Engineer: The binder covers a face of bacterial adenylate cyclase where strands and a helix form a largely hydrophobic patch with a polar rim.

The target sequence is: MTKEIEKKYLIDINKLPSLTQGIEIKQGYISTSLRATTRIRVAGDKAYLTLKGRTQGLTRTEFEYQIPIEDAIQMLAEFCEGSAIEKTRYLVKQSKHTWEIDVFHGDNHGLVVAEIELGSEDESYDLPEWVTEDVSHEVKYCNSNLLTNPYKNWL

The starting minibinder is: QSDMEKDLDAVAFLFRRNQDPGARQAAVEFFRAVLRLFGGEDGIRFEFIFTLDDDGDERFRYRLYQ

Folding the sequences together gives this model.
């Protein structure tokens, strides 16, 4: 069990550094209740089963376990509700922090979101030049919500 | 059926498919995490039920107690 503390931002693509070595992510959700969400994720050549608790502020309880990738592929097909989220994740180092830049595909094509994980909700950090709007509290950007209301429907 | 039952069924599937002790331990730990988050303050006891059918295939089930 860990605590996940993160913030989400939109970006100015014209100021973003060159992105290389992205990780392909496909993920689906077994359940998405108010108490917890259960996620299957294939990320590159690894796969995970993740249980996340309710968000309080910027913080969520997280239980994450690596599982065999062939099992994850079958579980995505048999146990997940709806379609899957597909995105490429890039890592960008800035000072002592690593930013995760998610470029979405499929029904969410055109959406790009940056995430930074923090050690505490009060942790200070520098905003890179390419960071724009803070969307940390906008629930429509949650990956589980992007399955039921994908970016293509925001117009 | 319920969100907890969906999660527990997926764990049972993962447990059944793996004979590696590490993967089985991970499935048990995830099962306990599901019960912790859905069971609340009262907790829920559980039991894994492992059998072999006539063909030697593993059959795995779970049972919940309050």
């Amino acid at each position: 069990m860990t605590k996940e503390i993160e913030k989400k931002y939109l970006i100015d693509i014209n100021k973003l550094p060159s992105l290389t070595q992205g990780i392909e992510i496909k993920q689906g959700y077994i359940s998405t209740s108010l108490r917890a969400t259960t996620r299957i994720r294939v990320a590159g050549d690894k796969a995970y089963l993740t249980l996340k608790g309710r968000t309080q502020g910027l913080t969520r309880t997280e239980f994450e376990y690596q599982i065999p990738i062939e099992d994850a592929i079958q579980m995505l097909a048999e146990f997940c509700e709806g379609s899957a989220i597909e995105k490429t994740r890039y890592l960008v180092k800035q000072s002592k922090h690593t930013w995760e830049i998610d470029v979405f595909h499929g029904d969410n094509h055109g959406l790009v979101v940056a995430e930074i994980e923090l050690g505490s909700e009060d942790e200070s950090y520098d905003l890179p030049e390419w960071v724009t709007e803070d969307v940390s509290h906008e629930v429509k950007y949650c990956n589980s919500n992007l399955l039921t209301n994908p970016y293509k429907n925001w117009l | 059926q319920s969100d907890m039952e969906k999660d527990l069924d997926a764990v049972a599937f993962l447990f059944r498919r793996n004979q590696d002790p590490g993967a089985r331990q991970a499935a048990v730990e995830f099962f306990r995490a599901v019960l912790r988050l859905f069971g609340g303050e009262d907790g829920i006891r559980f039991e894994f039920i492992f059998t072999l059918d006539d063909d030697g295939d593993e059959r795995f089930r779970y049972r919940l107690y309050q």

Analyst: All structures and outcomes here are computed predictions, not measurements. The binder's first helix sets Phe13 against the target's helix, while its second lays Phe30 across the target's strands. Each round is built on, and compared with, the best design so far.

Engineer: Is binding up, down or flat after Lys6 to Arg?

Analyst: Predicted flat, so Lys6 stays. From the first helix it forms a salt bridge with target Glu81. Arginine keeps the charge, but its placement is uncertain.

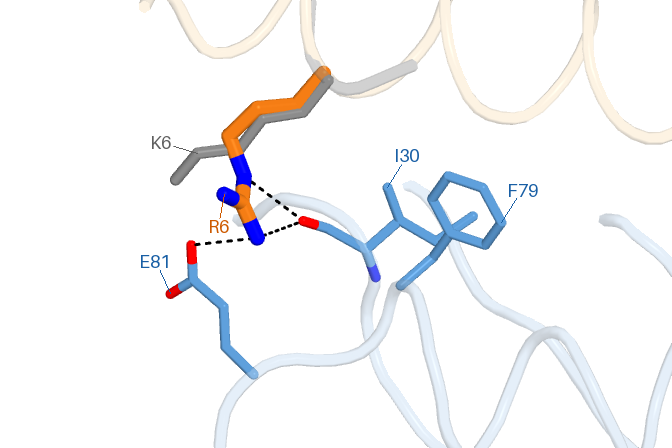
Lys6 to Arg, with the old side chain gray, the new one orange, and target Ile30, Phe79 and Glu81 blue. These views use one predicted model apiece and draw its polar contacts as dashes; the text counts only contacts that most of the models share.

Engineer: Should I prioritize a variant combining Leu14 to Ala, Phe30 to Met and Phe38 to Arg?

Analyst: No, predicted binding falls. Leu14 rests on target Ile67 and Asp71, Phe30 on the strands, and Phe38 on target Ala36. Losing hydrophobic bulk may hurt, but the variant has no reliable pose, and no single edit can be blamed.

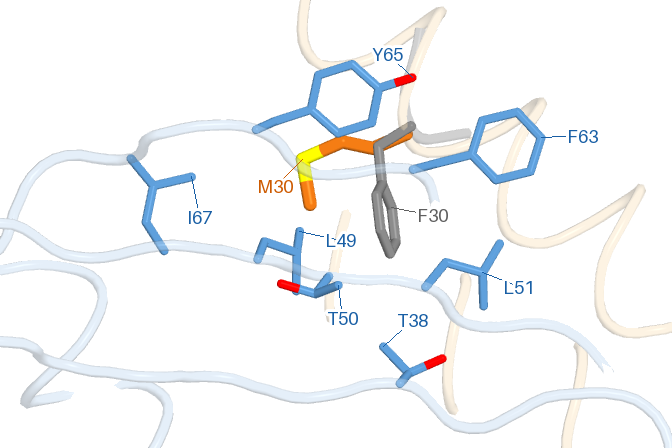
Phe30 to Met, overlaid on the earlier pose, with target Leu49, Leu51 and Tyr65.

Engineer: Should I expect a boost from Phe13 to Ser, Phe30 to Glu and Phe38 to Gln together?

Analyst: No, expect a decline. Interface rings become polar side chains, which probably cover this greasy surface poorly. Where they would sit is unresolved.

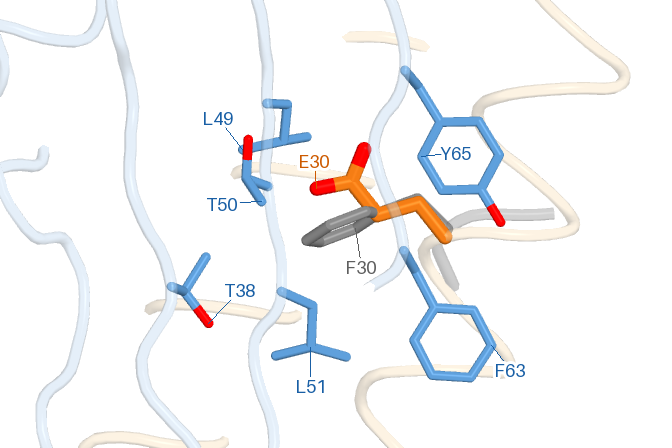
Phe30 to Glu, overlaid on the earlier pose, with target Leu49, Leu51 and Tyr65.

Engineer: Is Glu29 to Leu a gain, a loss or neutral?

Analyst: Neutral in the predictions, so Glu29 stays. Either side chain leans from the second helix onto target Tyr65, suggesting that this contact needs no charge.

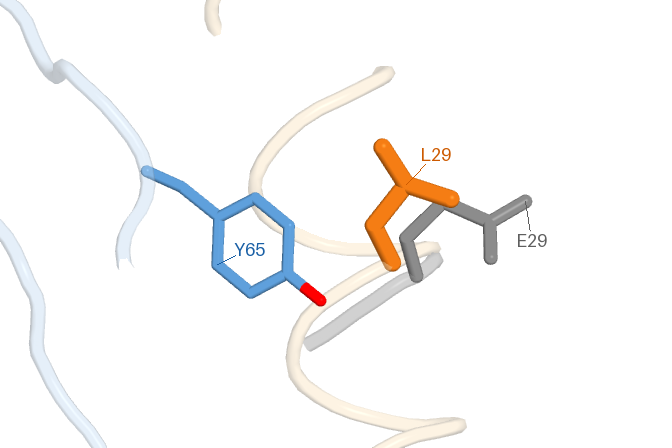
Glu29 to Leu beside target Tyr65.

Engineer: Which way does binding go after Phe30 to Arg alone?

Analyst: Down, as modelled. Phe30 lies against target Thr38, Leu49, Thr50, Leu51 and Tyr65. The variant cannot be placed with confidence, but burying a charge there is probably costly.

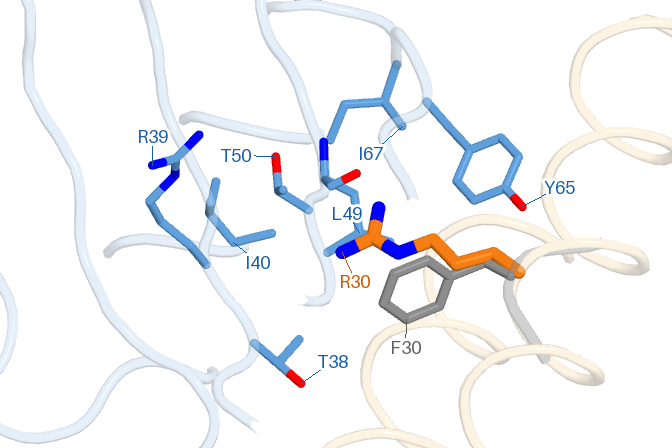
Phe30 to Arg, overlaid on the earlier pose, with target Thr38, Leu49 and Tyr65.

Engineer: Does Arg17 to His deserve priority?

Analyst: Not particularly; predicted binding is about the same, and Arg17 stays. It forms a salt bridge with target Asp71 and a hydrogen bond with target Gln74, whereas histidine only grazes the aspartate. New contacts may compensate: binder Ala23 meets target Pro68, and binder Phe38 settles against target Arg35.

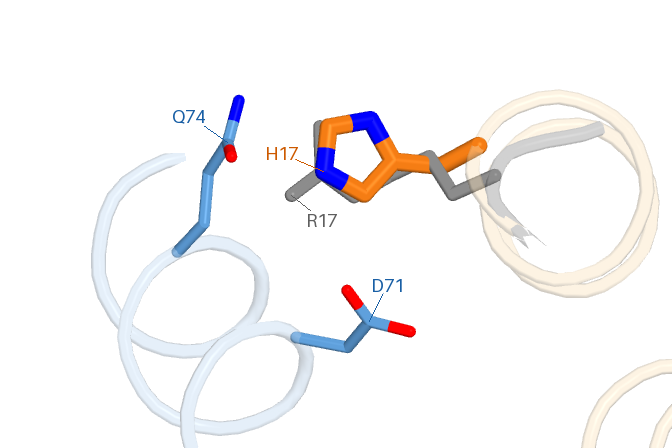
Arg17 to His with target Asp71 and Gln74.

Engineer: Would Phe13 to Leu boost binding?

Analyst: No, a decline is expected. The ring covers Gln74, Met75 and Phe79 on the target's helix. Leucine may be too small for that, though no dependable pose shows it.

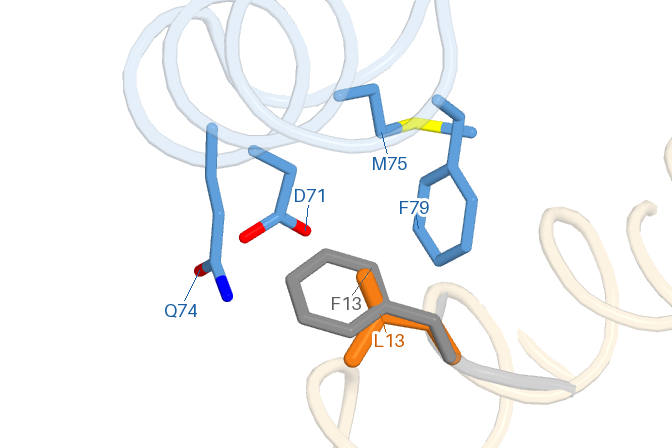
Phe13 to Leu with target Gln74, Met75 and Phe79.

Engineer: How would you label Phe13 to Ser by itself?

Analyst: A predicted loss. The geometry is again uncertain, but small, polar serine presumably leaves the same patch uncovered. The starting sequence remains the best design so far.

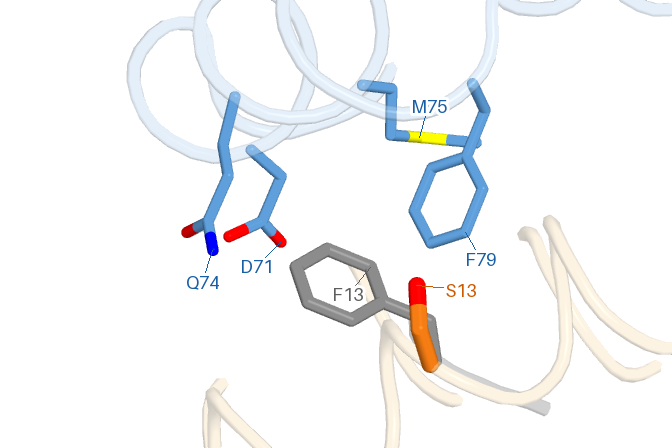
Phe13 to Ser with target Gln74, Met75 and Phe79.

Engineer: Up, down or flat after Phe38 to Tyr?

Analyst: Predicted up, and the edit carries forward. At the end of the second helix, tyrosine keeps the backbone hydrogen bond to target Arg35 and the contact with target Ala36. It also rests against target Ser33 and Arg35 and hydrogen bonds to that serine, so a hydroxyl seems to suit this polar rim. Binder Val34 now reaches target Leu51 too.

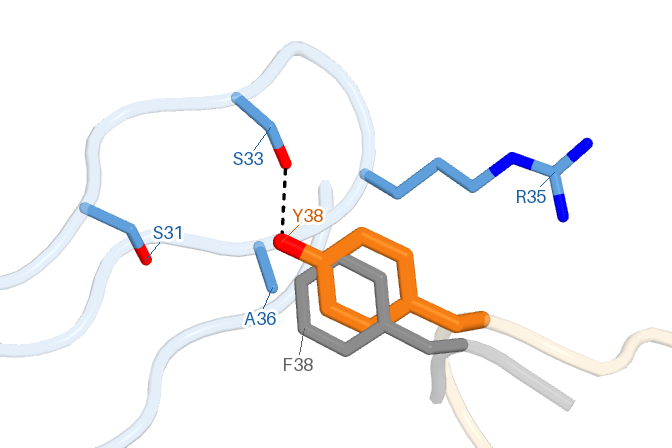
Phe38 to Tyr with target Ser33, Arg35 and Ala36.

Engineer: Should I prioritize Ala23 to Val?

Analyst: Yes, predicted binding rises, and Val23 is kept. Alanine makes no lasting contact from the second helix, while the larger valine reaches target Pro68, plausibly extending the hydrophobic interface. Binder Leu37 gains contact with target Phe63, though binder Tyr38 loses its packing against target Ser33.

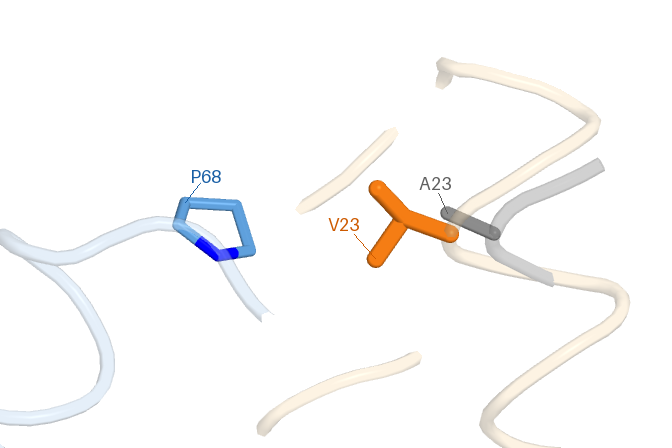
Ala23 to Val beside target Pro68.

Engineer: Should I expect Asp7 to Thr to help?

Analyst: No, expect weaker binding. Asp7, in the first helix, hydrogen bonds to target Ser31 and Thr38. Threonine holds only the latter, so the missing bond to serine is the likely cost.

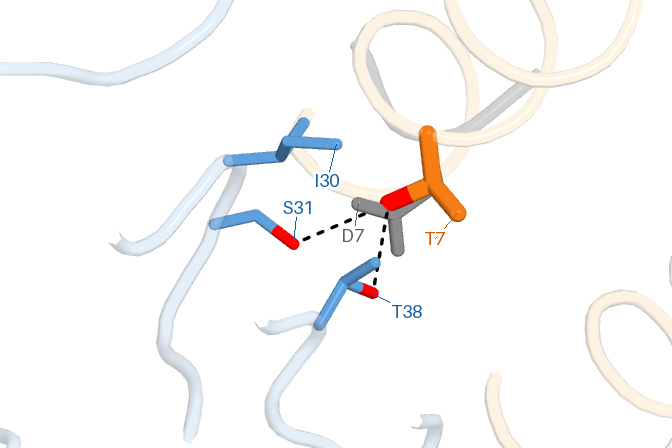
Asp7 to Thr with target Ile30, Ser31 and Thr38.

Engineer: Gain, loss or neutral for Phe13 to Met?

Analyst: A computed loss. Methionine still meets target Gln74, Met75 and Phe79, but a flexible chain may fit them less snugly than a flat ring. Binder Ala10 also parts from target Ile30, and binder Arg17 loses its hydrogen bond to target Gln74.

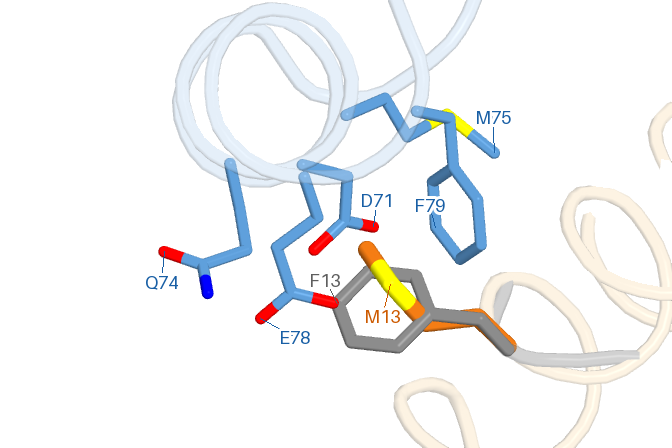
Phe13 to Met with target Gln74, Met75 and Phe79.

Engineer: Where does binding go with Val11 to Ala?

Analyst: Up in the predictions, so Ala11 joins the best design so far. Valine, in the first helix, only brushes target Leu49, and alanine has no stable contact. Binder Leu14 loses touch with target Met75, and binder Phe30 with target Thr50. These contacts don't explain the gain.

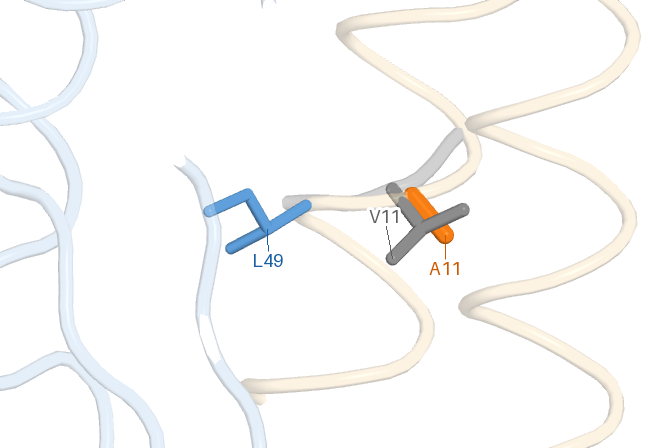
Val11 to Ala near target Leu49.

Engineer: Is Arg16 to Asn worth prioritizing?

Analyst: Yes, modelled binding rises, and Asn16 is kept. Neither residue steadily engages the target, so the effect may pass through neighbors in the first helix. Binder Leu14 regains target Met75, and binder Arg17 trades its hydrogen bond to target Gln74 for packing against it.

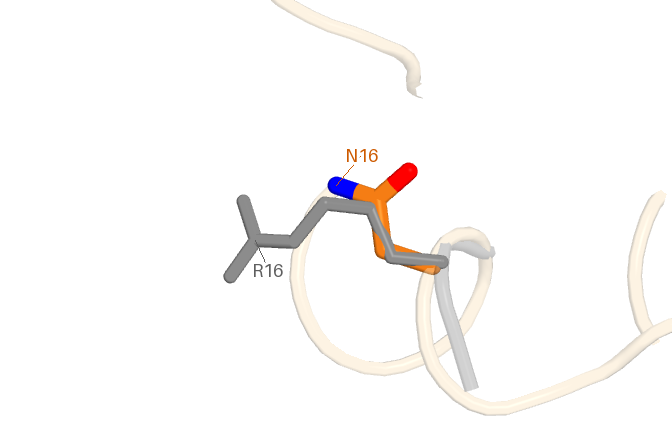
Arg16 to Asn, with no target residue close enough to draw.

Engineer: Should I expect a boost from Ala26 to Arg, Phe30 to Leu and Tyr38 to Glu together?

Analyst: No, a decline is predicted, and none is kept. Arg26 retains the contact with target Tyr65 and adds a hydrogen bond to the backbone of target Gln66. However, Leu30 misses target Thr38 and Leu51, and Glu38 gives up the hydrogen bond to target Ser33 and the packing against target Arg35. Losing the rings may outweigh the new bond, but this round cannot separate the edits.

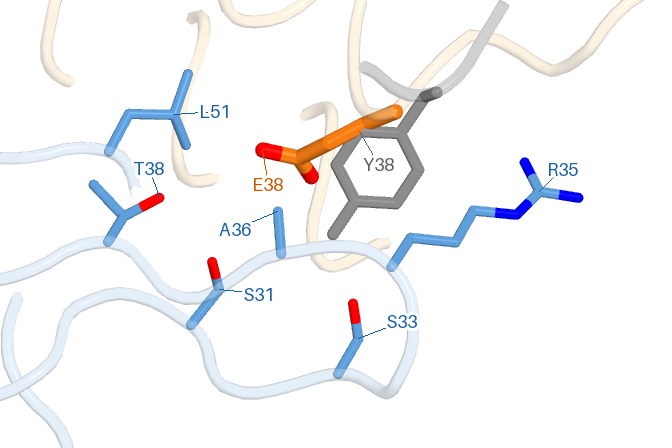
Tyr38 to Glu with target Ser33, Arg35 and Ala36.

Engineer: What label does Asp57 to Ile get?

Analyst: Neutral, as computed, so it is not adopted in this round. The position lies on the binder's second strand, where neither side chain holds any contact with the target.

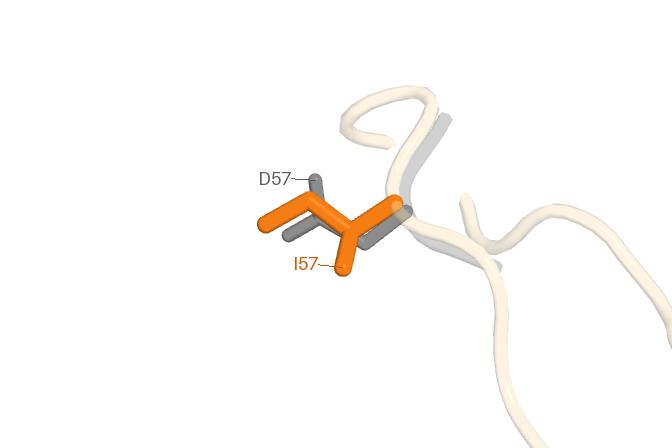
Asp57 to Ile, with no target residue close enough to draw.

Engineer: Up, down or flat when Asp57 to Ile comes with Phe46 to Val and Phe60 to Leu?

Analyst: Predicted up, and all three carry forward. They sit in the binder's strands, without steady target contact before or after. Binder Arg17 returns from packing against target Gln74 to hydrogen bonding with it, while binder Phe13 and Leu14 lose target Glu78 and Met75 respectively. The strands may support the helices differently, but the contacts give no clear cause, and no single edit earns the credit.

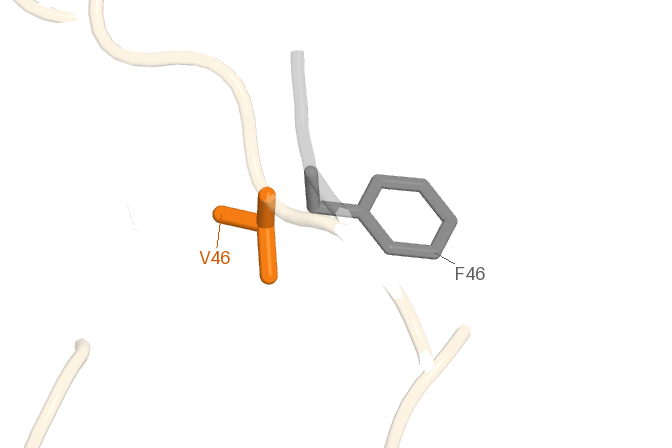
Phe46 to Val, with no target residue close enough to draw.

Engineer: On this background, should I prioritize Phe13 to Leu?

Analyst: No, predicted binding falls. Leucine keeps target Phe79 but misses target Gln74 and Met75, which supports the idea that the ring's breadth matters. Binder Leu14 picks up that methionine, apparently without making up the difference.

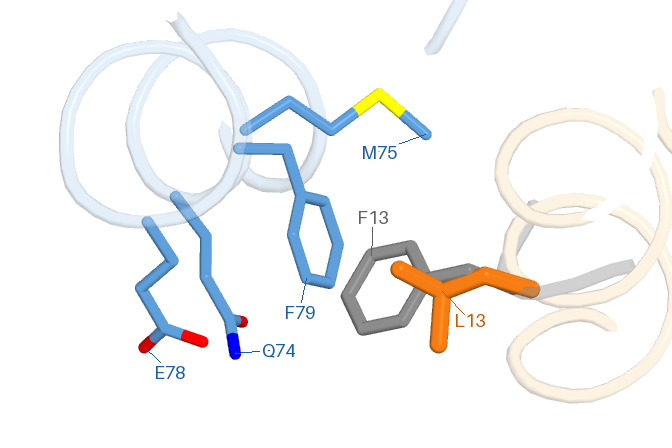
Phe13 to Leu with target Gln74, Met75, Glu78 and Phe79.

Engineer: Would Asp7 to Leu boost binding?

Analyst: No, expect a decline. Leucine lies against target Ile30 and Thr38 but forms none of aspartate's hydrogen bonds, and binder Asp3 leaves target Ser33. Binder Arg36 does reach target Met1, and binder Glu41 gains a salt bridge with target Arg35. As with threonine, the lost hydrogen bonding seems decisive.

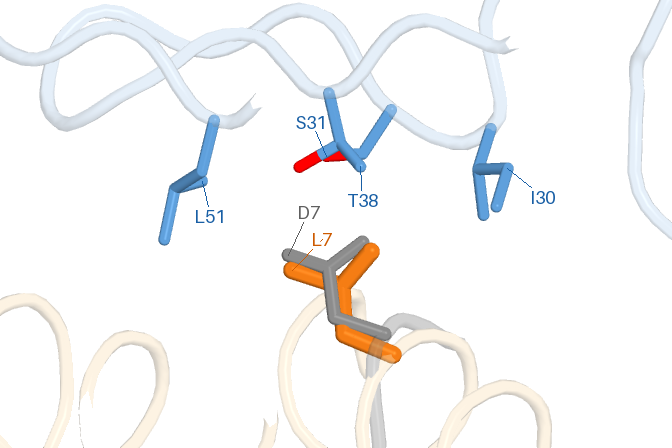
Asp7 to Leu with target Ile30, Ser31 and Thr38.

Engineer: Which design comes out best overall?

Analyst: The one carrying Val11 to Ala, Arg16 to Asn, Ala23 to Val, Phe38 to Tyr, Phe46 to Val, Asp57 to Ile and Phe60 to Leu. It is predicted to bind far better than the start, with a confidently modelled interface.

Its sequence is: QSDMEKDLDAAAFLFNRNQDPGVRQAAVEFFRAVLRLYGGEDGIRVEFIFTLDDDGIERLRYRLYQ

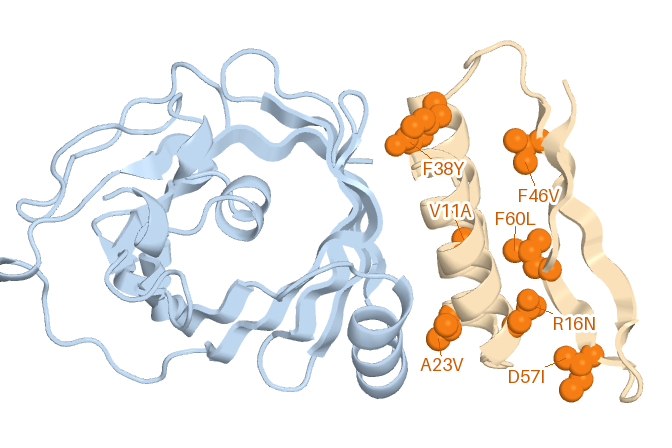
The final complex, with the target pale blue, the binder pale orange, and side chains that differ from the start as orange spheres.

Engineer: So what does this target want from a binder?

Analyst: The predictions favor aromatic anchors, with binder Phe13 on the target's helix and binder Phe30 on its strands. Around them they favor Asp7 hydrogen bonding to target Ser31 and Thr38, Tyr38 offering a hydroxyl to target Ser33, and a hydrophobic Val23 against target Pro68. The binder's Ala11, Asn16 and combined strand edits are also preferred, for less clear reasons, while its positions 6, 17 and 29 tolerate the substitutions tried. The predictions argue against replacing the binder's Phe13 with a smaller or more flexible side chain, putting a charge at its position 30, or giving up the hydrogen bonds of its Asp7.